# A minibinder against a Gilvimarinus antitoxin domain

The starting design is a 94-residue helical minibinder. It sits with its fourth helix against its target, an antitoxin Xre/MbcA/ParS-like toxin-binding domain-containing protein from Gilvimarinus. All structures and binding effects here are model predictions, and experiments might show otherwise.

Target sequence: MNRAAENILTRWGISPSDQRLILGVPESENAYEEKGEYIIAIDDALKRLFENPKNIDQFMTMKNYNPPFCGLRPIDLLLSGDIRDFKKAWLAINAVARGHL

Starting binder sequence: SEEEKKEILEKIIEEAKKVRTRESLEKFVKVALDSAKSEEERERLENALKKKLENFKPEEMSPQGIIFSLHILLIIIAKVLGLPNPVKYLITLQ

Folding the sequences together gives this model.
């Protein structure tokens, strides 16, 4: 069970119902675990990108006009539940956080 | 020299910290462009920034959005001008 990812989503202010849409159900263990690993990786990248905890915790719920977010909140990309969208979000954030575009 | 490159990057980052309006964004961009060592380098930088700047509207953006976009701009500027990777300075934008 990937409780660390659920704790992160809660800290970002994501409702329980949206958390279920993002992560799916624990009975789908491989998908649930892989999505959780992306959530943990995104949070790590945000902590590299921002020092202020408010910025770390709010980034995913504020509209972002940069690709791949294109005017949506970054969390909106994850609501699809599609692992490919998790990868897109992680790649975008991590590239900036590490200074590797 | 490497020390000169570091000083140039720090100057550009100091202007980035001030970006809140279109006016301060334009001043930041001008400082970055004026740091180019040749007209060819200046034009490459101008072209590299063009699309990103068309949609960067700081008065309409969240603080996190401004900071994220400035990180992107600084990475591009440093790459085009041959400056050090700015990543260790980006924390100071906050």
């Amino acid at each position: 069970m990937n409780r660390a990812a659920e704790n992160i989503l809660t800290r970002w202010g994501i409702s329980p119902s949206d958390q279920r849409l993002i992560l799916g159900v624990p009975e789908s263990e491989n998908a649930y675990e892989e999505k959780g690993e992306y959530i943990i990786a995104i949070d790590d990248a945000l902590k590299r990108l921002f020092e202020n905890p408010k910025n770390i915790d709010q980034f995913m719920t504020m509209k972002n006009y940069n690709p791949p977010f294109c005017g949506l909140r970054p969390i909106d990309l994850l609501l699809s539940g599609d692992i490919r969208d998790f990868k897109k979000a992680w790649l975008a954030i991590n590239a900036v956080a590490r200074g590797h575009l | 020299s490497e020390e000169e490159k570091k000083e140039i990057l720090e100057k550009i980052i100091e202007e980035a910290k001030k970006v809140r309006t279109r006016e301060s964004l334009e001043k930041f961009v001008k400082v970055a462009l004026d740091s180019a060592k040749s007209e060819e380098e200046r034009e490459r930088l101008e072209n590299a920034l063009k699309k990103k700047l068309e949609n960067f509207k700081p008065e309409e953006m969240s603080p996190q959005g401004i900071i994220f976009s400035l990180h992107i701009l600084l990475i591009i500027i440093a790459k085009v001008l041959g400056l050090p990777n700015p990543v260790k300075y980006l924390i100071t934008l906050q």

Along that helix, the binder's Gln64, Ile67, Phe68, His71, Ile72 and Ile75 cover a largely nonpolar surface that includes the target's Leu49, Phe50, Phe59, Ile93, Val96 and Leu101. The following loop and fifth helix run past target residues Gly99, Arg98 and Glu51. Each variant is made from, and compared with, the best design so far, called the reference.

## p.Gln64His

Set against the reference, the p.Gln64His variant is predicted to be far inferior in binding. The binder's Gln64, early in helix 4, hydrogen-bonds to target Asn55 and Gln58 and rests against Phe59. Histidine keeps the bonds but leaves Phe59 and reaches target Met62, which loses contact with binder Ser62. The rigid ring may fit this corner poorly.

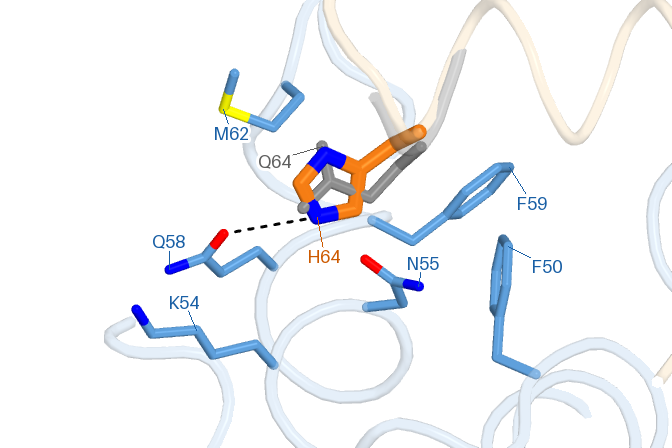
The p.Gln64His change near target Asn55, Gln58, Phe59 and Met62, with the old side chain gray, the new one orange and target residues blue. Here and below, any dashes link polar atoms that lie close in one sampled model; only those that persist from model to model count as bonds in the text.

## p.Ile75Asn

The takeaway for p.Ile75Asn is that predicted binding deteriorates. Isoleucine in helix 4 lies against target Val96, Gly99 and Leu101. Asparagine lets go of Val96, and binder Asn85 loses its hydrogen bond to the Gly99 backbone. A polar amide is probably a poor partner for this greasy patch.

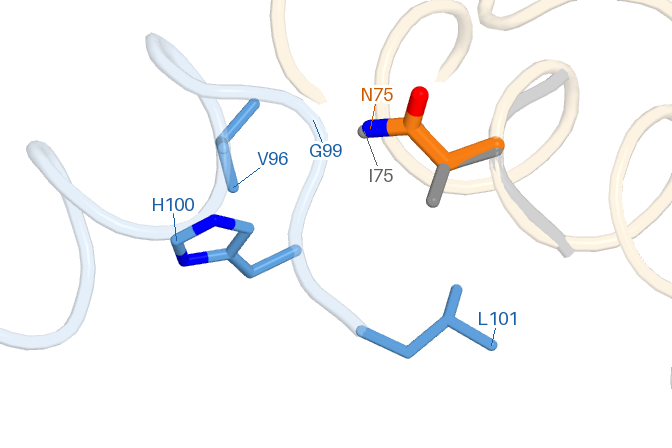
The p.Ile75Asn change beside target Val96, Gly99 and Leu101.

## p.Val87Tyr

Carrying p.Val87Tyr, the binder is expected to attach more firmly. Valine and tyrosine both lean from helix 5 onto target Arg98, so no new partner explains the gain. An aromatic face may simply suit arginine's long chain and flat charged group better. This variant becomes the reference.

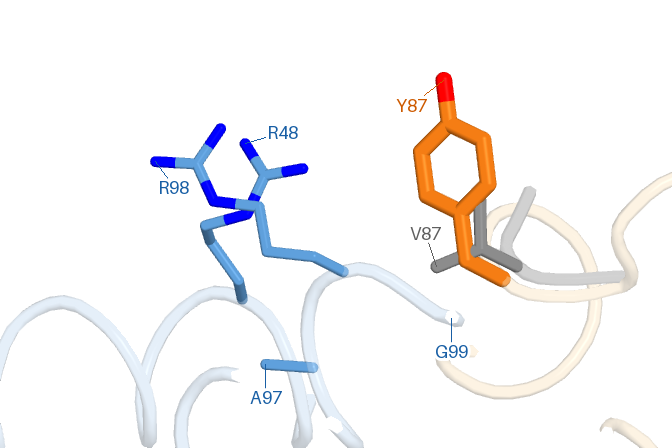
The p.Val87Tyr change beside target Arg98.

## p.Ile75Tyr

Against the new reference, p.Ile75Tyr is far inferior in modelled binding. Tyrosine keeps isoleucine's contacts with target Val96, Gly99 and Leu101, and adds hydrogen bonds to the Val96 and Gly99 backbone. However, binder Asn85 loses its hold on Gly99. The bulky ring seems to gain its bonds at a neighbor's expense.

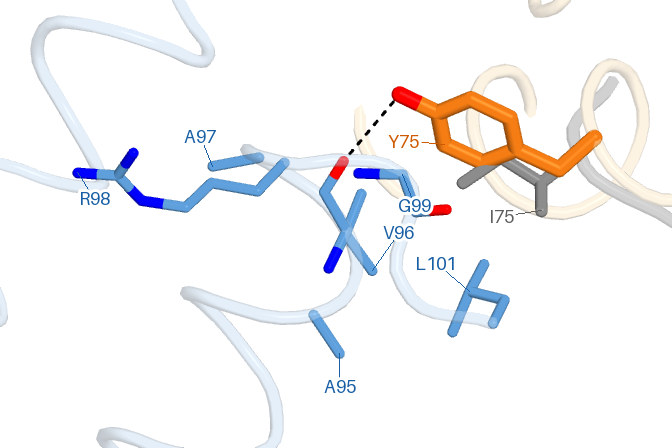
The p.Ile75Tyr change among target Val96, Gly99 and Leu101.

## p.Phe68Gln/p.Thr92Gln

With p.Phe68Gln/p.Thr92Gln, predicted binding deteriorates sharply, and the binder cannot be placed reliably on the target. The binder's Phe68 normally sits among target Leu49, Phe59, Asn66, Ile93 and Val96, whereas Thr92 only grazes Glu51. Putting an amide into that mostly hydrophobic pocket is the likelier cause, although the two changes are not separated.

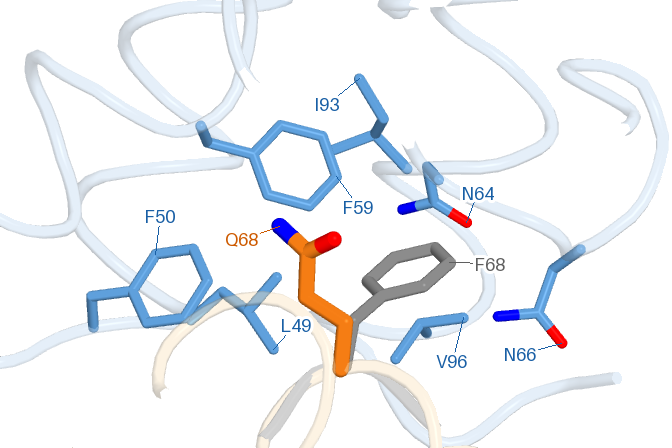
The p.Phe68Gln change, laid onto the earlier design's pose, among target Leu49, Phe59, Ile93 and Val96.

## p.Asn85Gln

The binder bearing p.Asn85Gln is expected to attach much less firmly. From the loop before helix 5, asparagine nestles against target Gly99 and hydrogen-bonds to its backbone. Glutamine has the same amide but only brushes Gly99. Its extra methylene probably carries the amide out of position.

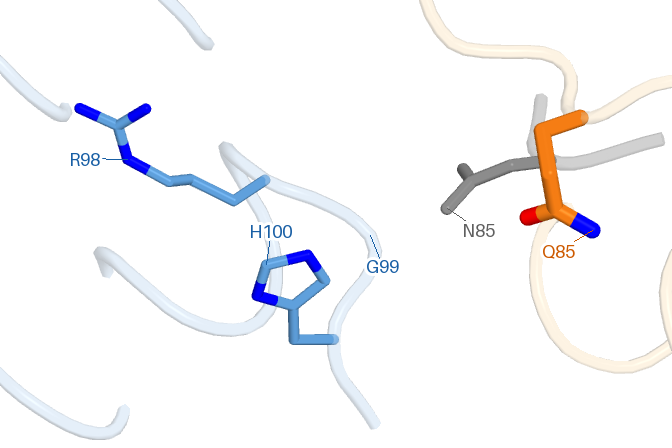
The p.Asn85Gln change near target Arg98, Gly99 and His100.

## p.His71Arg

Compared with the reference, p.His71Arg gives far inferior predicted binding. Histidine, midway along helix 4, touches target Leu49 and Val96. Arginine keeps both and adds a hydrogen bond to the Leu49 backbone, but binder Ile75 slips off Val96 and Asn85 sits less snugly against Gly99. A long, charged side chain appears to unsettle the surrounding fit.

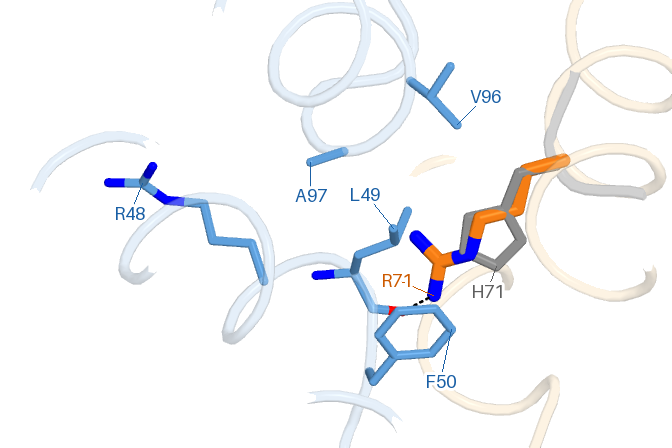
The p.His71Arg change between target Leu49 and Val96.

## p.Lys50Arg

The verdict on p.Lys50Arg is that computed binding deteriorates greatly. This binder position lies in helix 3, and neither side chain makes lasting contact with the target. Elsewhere, binder Ile72 gains contact with target Leu101 and Asn85 loosens against Gly99. These small shifts do not explain so large a loss.

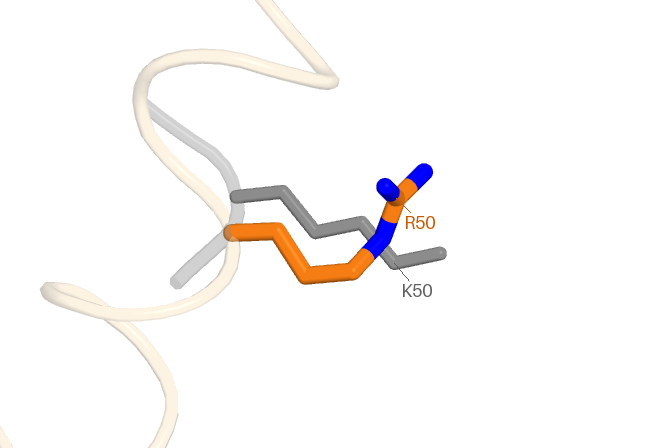
The p.Lys50Arg change, with no target residue close enough to be drawn.

## p.Thr92His

Carrying p.Thr92His, the binder is predicted to attach less firmly. Threonine and histidine alike only skim target Glu51 from helix 5, and binder Gln94 picks up a contact with target Phe50. The contacts offer no clear reason for the decline.

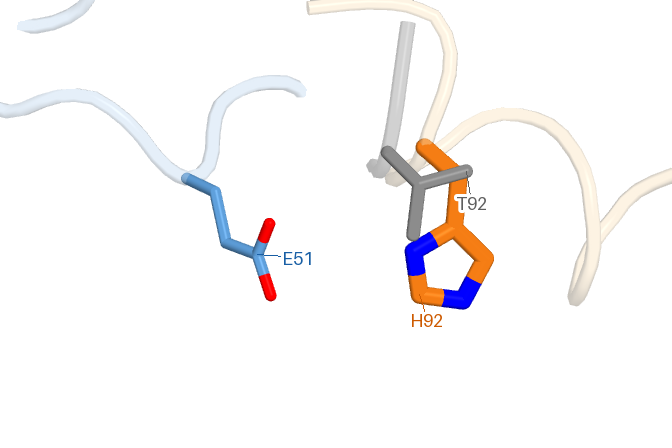
The p.Thr92His change near target Glu51.

## p.Lys79Asp

The p.Lys79Asp variant proves far inferior to the reference in predicted binding, with no dependable placement on the target. The binder's Lys79, late in helix 4, has no persistent target partner to lose. Aspartate reverses the charge and favors helices less, so the damage may be indirect.

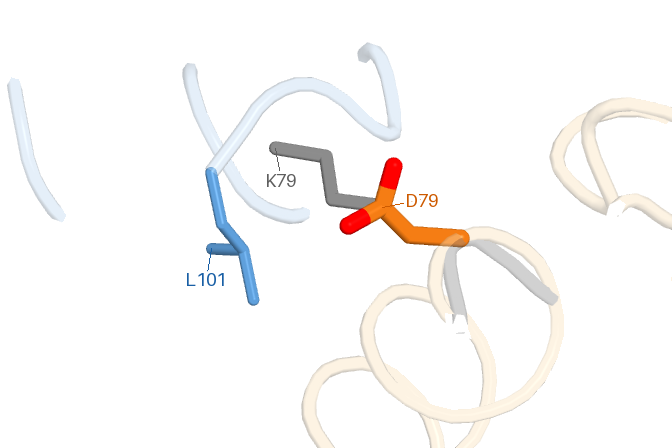
The p.Lys79Asp change, laid onto the earlier design's pose, near target Leu101.

## p.His71Val

For p.His71Val, modelled binding deteriorates steeply. Valine still touches target Leu49 and Val96, yet binder Ile75 again leaves Val96 and Asn85 loosens against Gly99. Since a small nonpolar residue and a long charged one cause the same disturbance, histidine's particular size and flat shape may be what fits here.

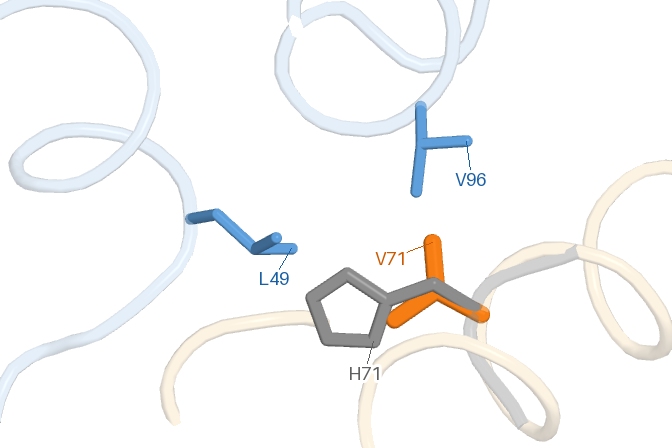
The p.His71Val change between target Leu49 and Val96.

## p.Asn85Trp

With p.Asn85Trp, the binder is expected to hold the target far less firmly. Tryptophan gives up asparagine's hydrogen bond and close fit at target Gly99, and finds no stable contact in exchange. Together with the glutamine variant, this suggests that the exposed backbone calls for a short polar partner.

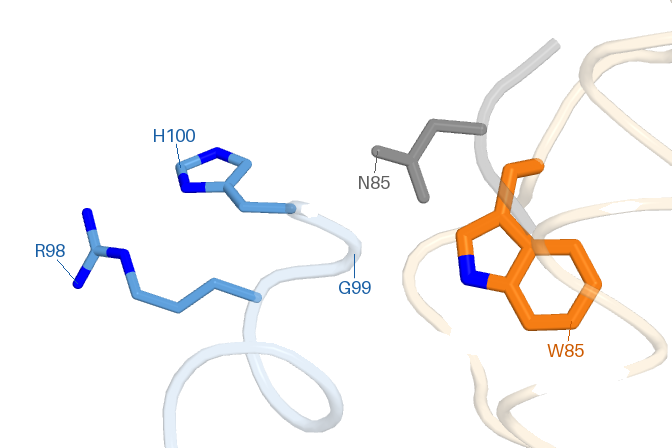
The p.Asn85Trp change near target Arg98, Gly99 and His100.

## p.Ile75Leu/p.Lys79Ser

Set beside the reference, p.Ile75Leu/p.Lys79Ser is predicted to be a far inferior binder. Leucine keeps target Gly99 and Leu101 but misses Val96, and binder Asn85 loosens against Gly99. Serine, like Lys79, stays clear of the target. Isoleucine's branching may matter, but the lost lysine could equally be responsible.

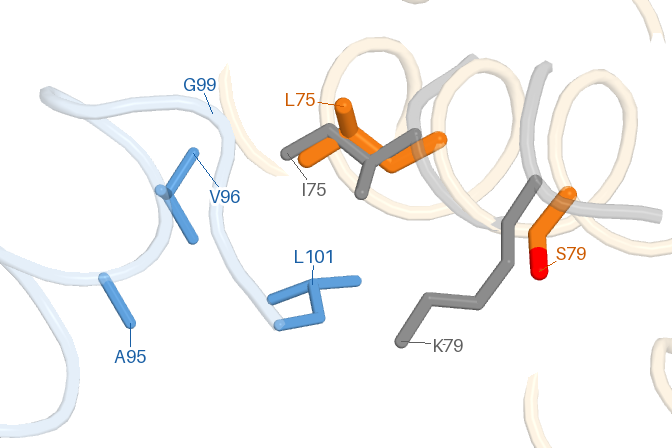
The p.Ile75Leu/p.Lys79Ser changes, with target Val96, Gly99 and Leu101.

## p.Gln64Pro/p.Gln94Asn

The takeaway for p.Gln64Pro/p.Gln94Asn is that predicted binding improves. Proline gives up glutamine's hydrogen bonds but fits against target Phe50, Asn55, Gln58 and Phe59, and its ring may steady the start of helix 4. At the binder's C terminus, Gln94 has no lasting contact in the reference, whereas Asn94 hydrogen-bonds to the backbone of target Asn52 and, through its own backbone, to Asn55. Either change could supply the gain, and both enter the reference.

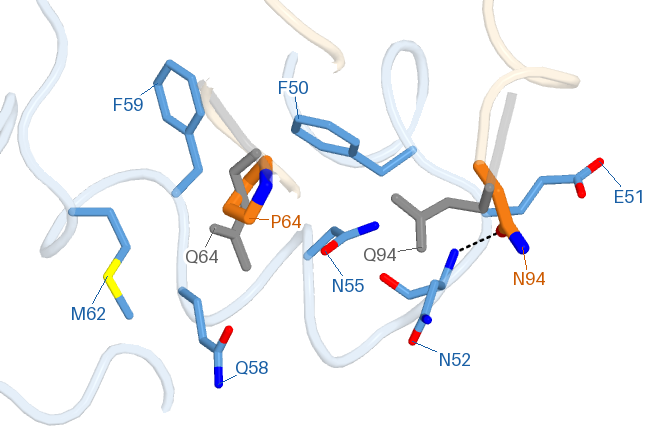
The p.Gln64Pro/p.Gln94Asn changes around target Phe50, Asn52, Asn55, Gln58 and Phe59.

## p.Ser69Ala

Carrying p.Ser69Ala, the binder is expected to attach about as firmly as before. Serine in helix 4 hydrogen-bonds to target Asn66, which alanine hardly reaches. The bond may be worth little, or alanine's preference for helices may offset its loss. The reference keeps serine.

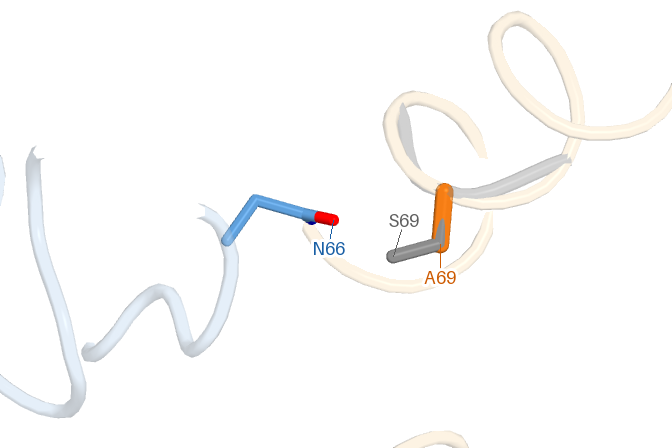
The p.Ser69Ala change beside target Asn66.

## p.Pro64Leu

Relative to the reference, p.Pro64Leu is far inferior in computed binding. Leucine keeps all of proline's partners and extends to target Met62, while binder Ser62 loses its contact there. Histidine produces the same exchange, which suggests that bulk reaching toward Met62 crowds the neighboring binder loop.

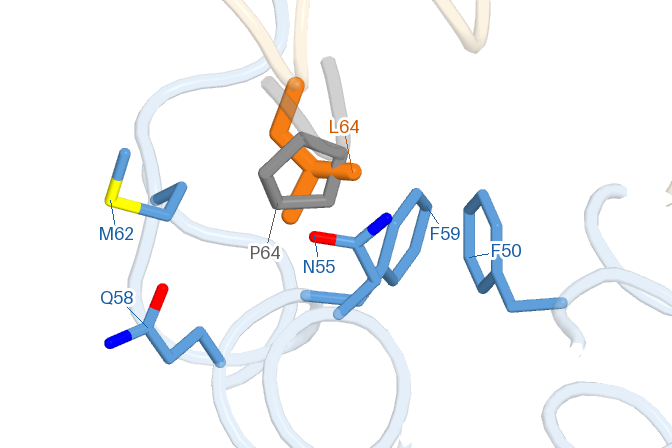
The p.Pro64Leu change among target Phe50, Asn55, Gln58, Phe59 and Met62.

## p.Ile91Lys

For p.Ile91Lys, modelled binding improves. Isoleucine in helix 5 rests against target Phe50 and Glu51. Lysine retains both, reaches Arg48, hydrogen-bonds to the Lys47 backbone and forms a salt bridge with Glu51. Binder Ile76 also comes to touch target Leu101. Lysine probably suits this edge because its hydrocarbon stem preserves the packing while its charged tip finds polar partners. The change joins the reference.

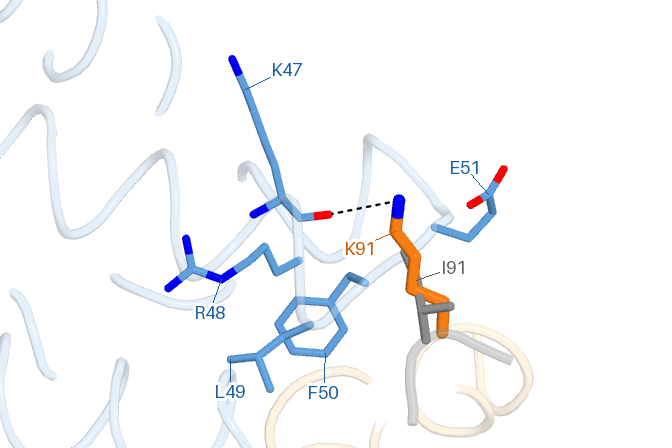
The p.Ile91Lys change beside target Lys47, Arg48, Phe50 and Glu51.

## p.Glu60Lys/p.Ile67Phe

The binder with p.Glu60Lys/p.Ile67Phe is predicted to attach less firmly. In the loop before helix 4, lysine loses glutamate's faint contact with target Tyr65. Phenylalanine keeps isoleucine's partner, target Phe50, and adds Asn55. Meanwhile binder Pro64 leaves Phe50, Lys91 loses its salt bridge, and Asn94 loses a hydrogen bond to target Asn52. Crowding by the ring is plausible, though the charge reversal may contribute.

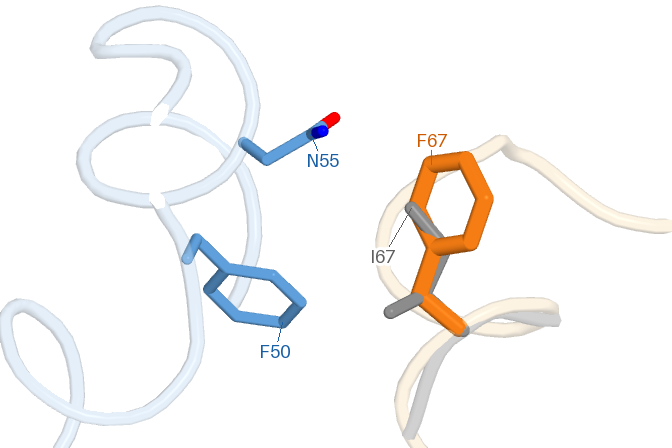
The p.Ile67Phe change beside target Phe50 and Asn55.

## p.Glu60Leu/p.Pro64Gly

Weighed against the reference, p.Glu60Leu/p.Pro64Gly shows inferior predicted binding. Leucine, like glutamate, scarcely meets target Tyr65. Glycine reduces proline's snug fit to glancing contacts with target Phe50, Asn55 and Phe59. Lost packing and a more flexible helix start could account for the decline, but the effect of Leu60 is not isolated.

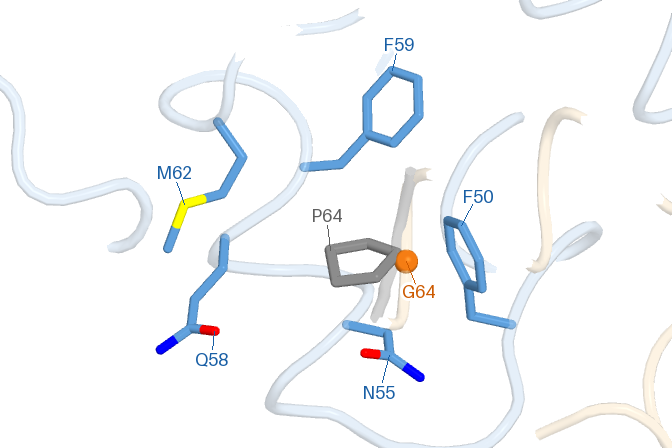
The p.Pro64Gly change near target Phe50, Asn55, Gln58 and Phe59.

## The resulting design

The best design overall carries p.Gln64Pro/p.Val87Tyr/p.Ile91Lys/p.Gln94Asn. It is predicted to bind far better than the starting design, and its interface is modelled with confidence.

Final binder sequence: SEEEKKEILEKIIEEAKKVRTRESLEKFVKVALDSAKSEEERERLENALKKKLENFKPEEMSPPGIIFSLHILLIIIAKVLGLPNPYKYLKTLN

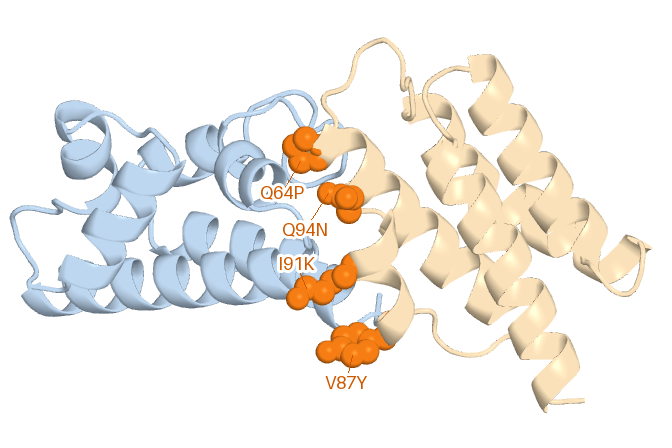
The whole final complex, with the target pale blue, the binder pale orange and the side chains that differ from the start as orange spheres.

## What this target wants from a binder

The predictions favor a closely fitted, mostly hydrophobic face on binder helix 4. Phe68 fills the pocket among target Leu49, Phe59, Ile93 and Val96, flanked by Ile67 and Ile72. The flat ring of His71 lies between target Leu49 and Val96, and the branched Ile75 covers Val96, Gly99 and Leu101. At binder position 64, compact proline does best, with the caveat that it arrives together with Asn94.

Around this core, the models prefer a short amide at binder position 85 for the target's Gly99 backbone, an aromatic ring at 87 against Arg98, and a long, positively charged side chain at 91 for Glu51 and the Lys47 backbone. Asn94 ties the binder's end to the target's Glu51–Asn52 loop, while position 69 accepts serine or alanine.

The predictions argue against bulk at binder positions 64, 75 and 85, polar amides at 75 and probably 68, and replacing His71 with arginine or valine. Added hydrogen bonds do not rescue a change that dislodges neighboring contacts. The binder's Lys50, Lys79 and Thr92 are also best left alone, since the changes tried there lower predicted binding despite little or no contact with the target.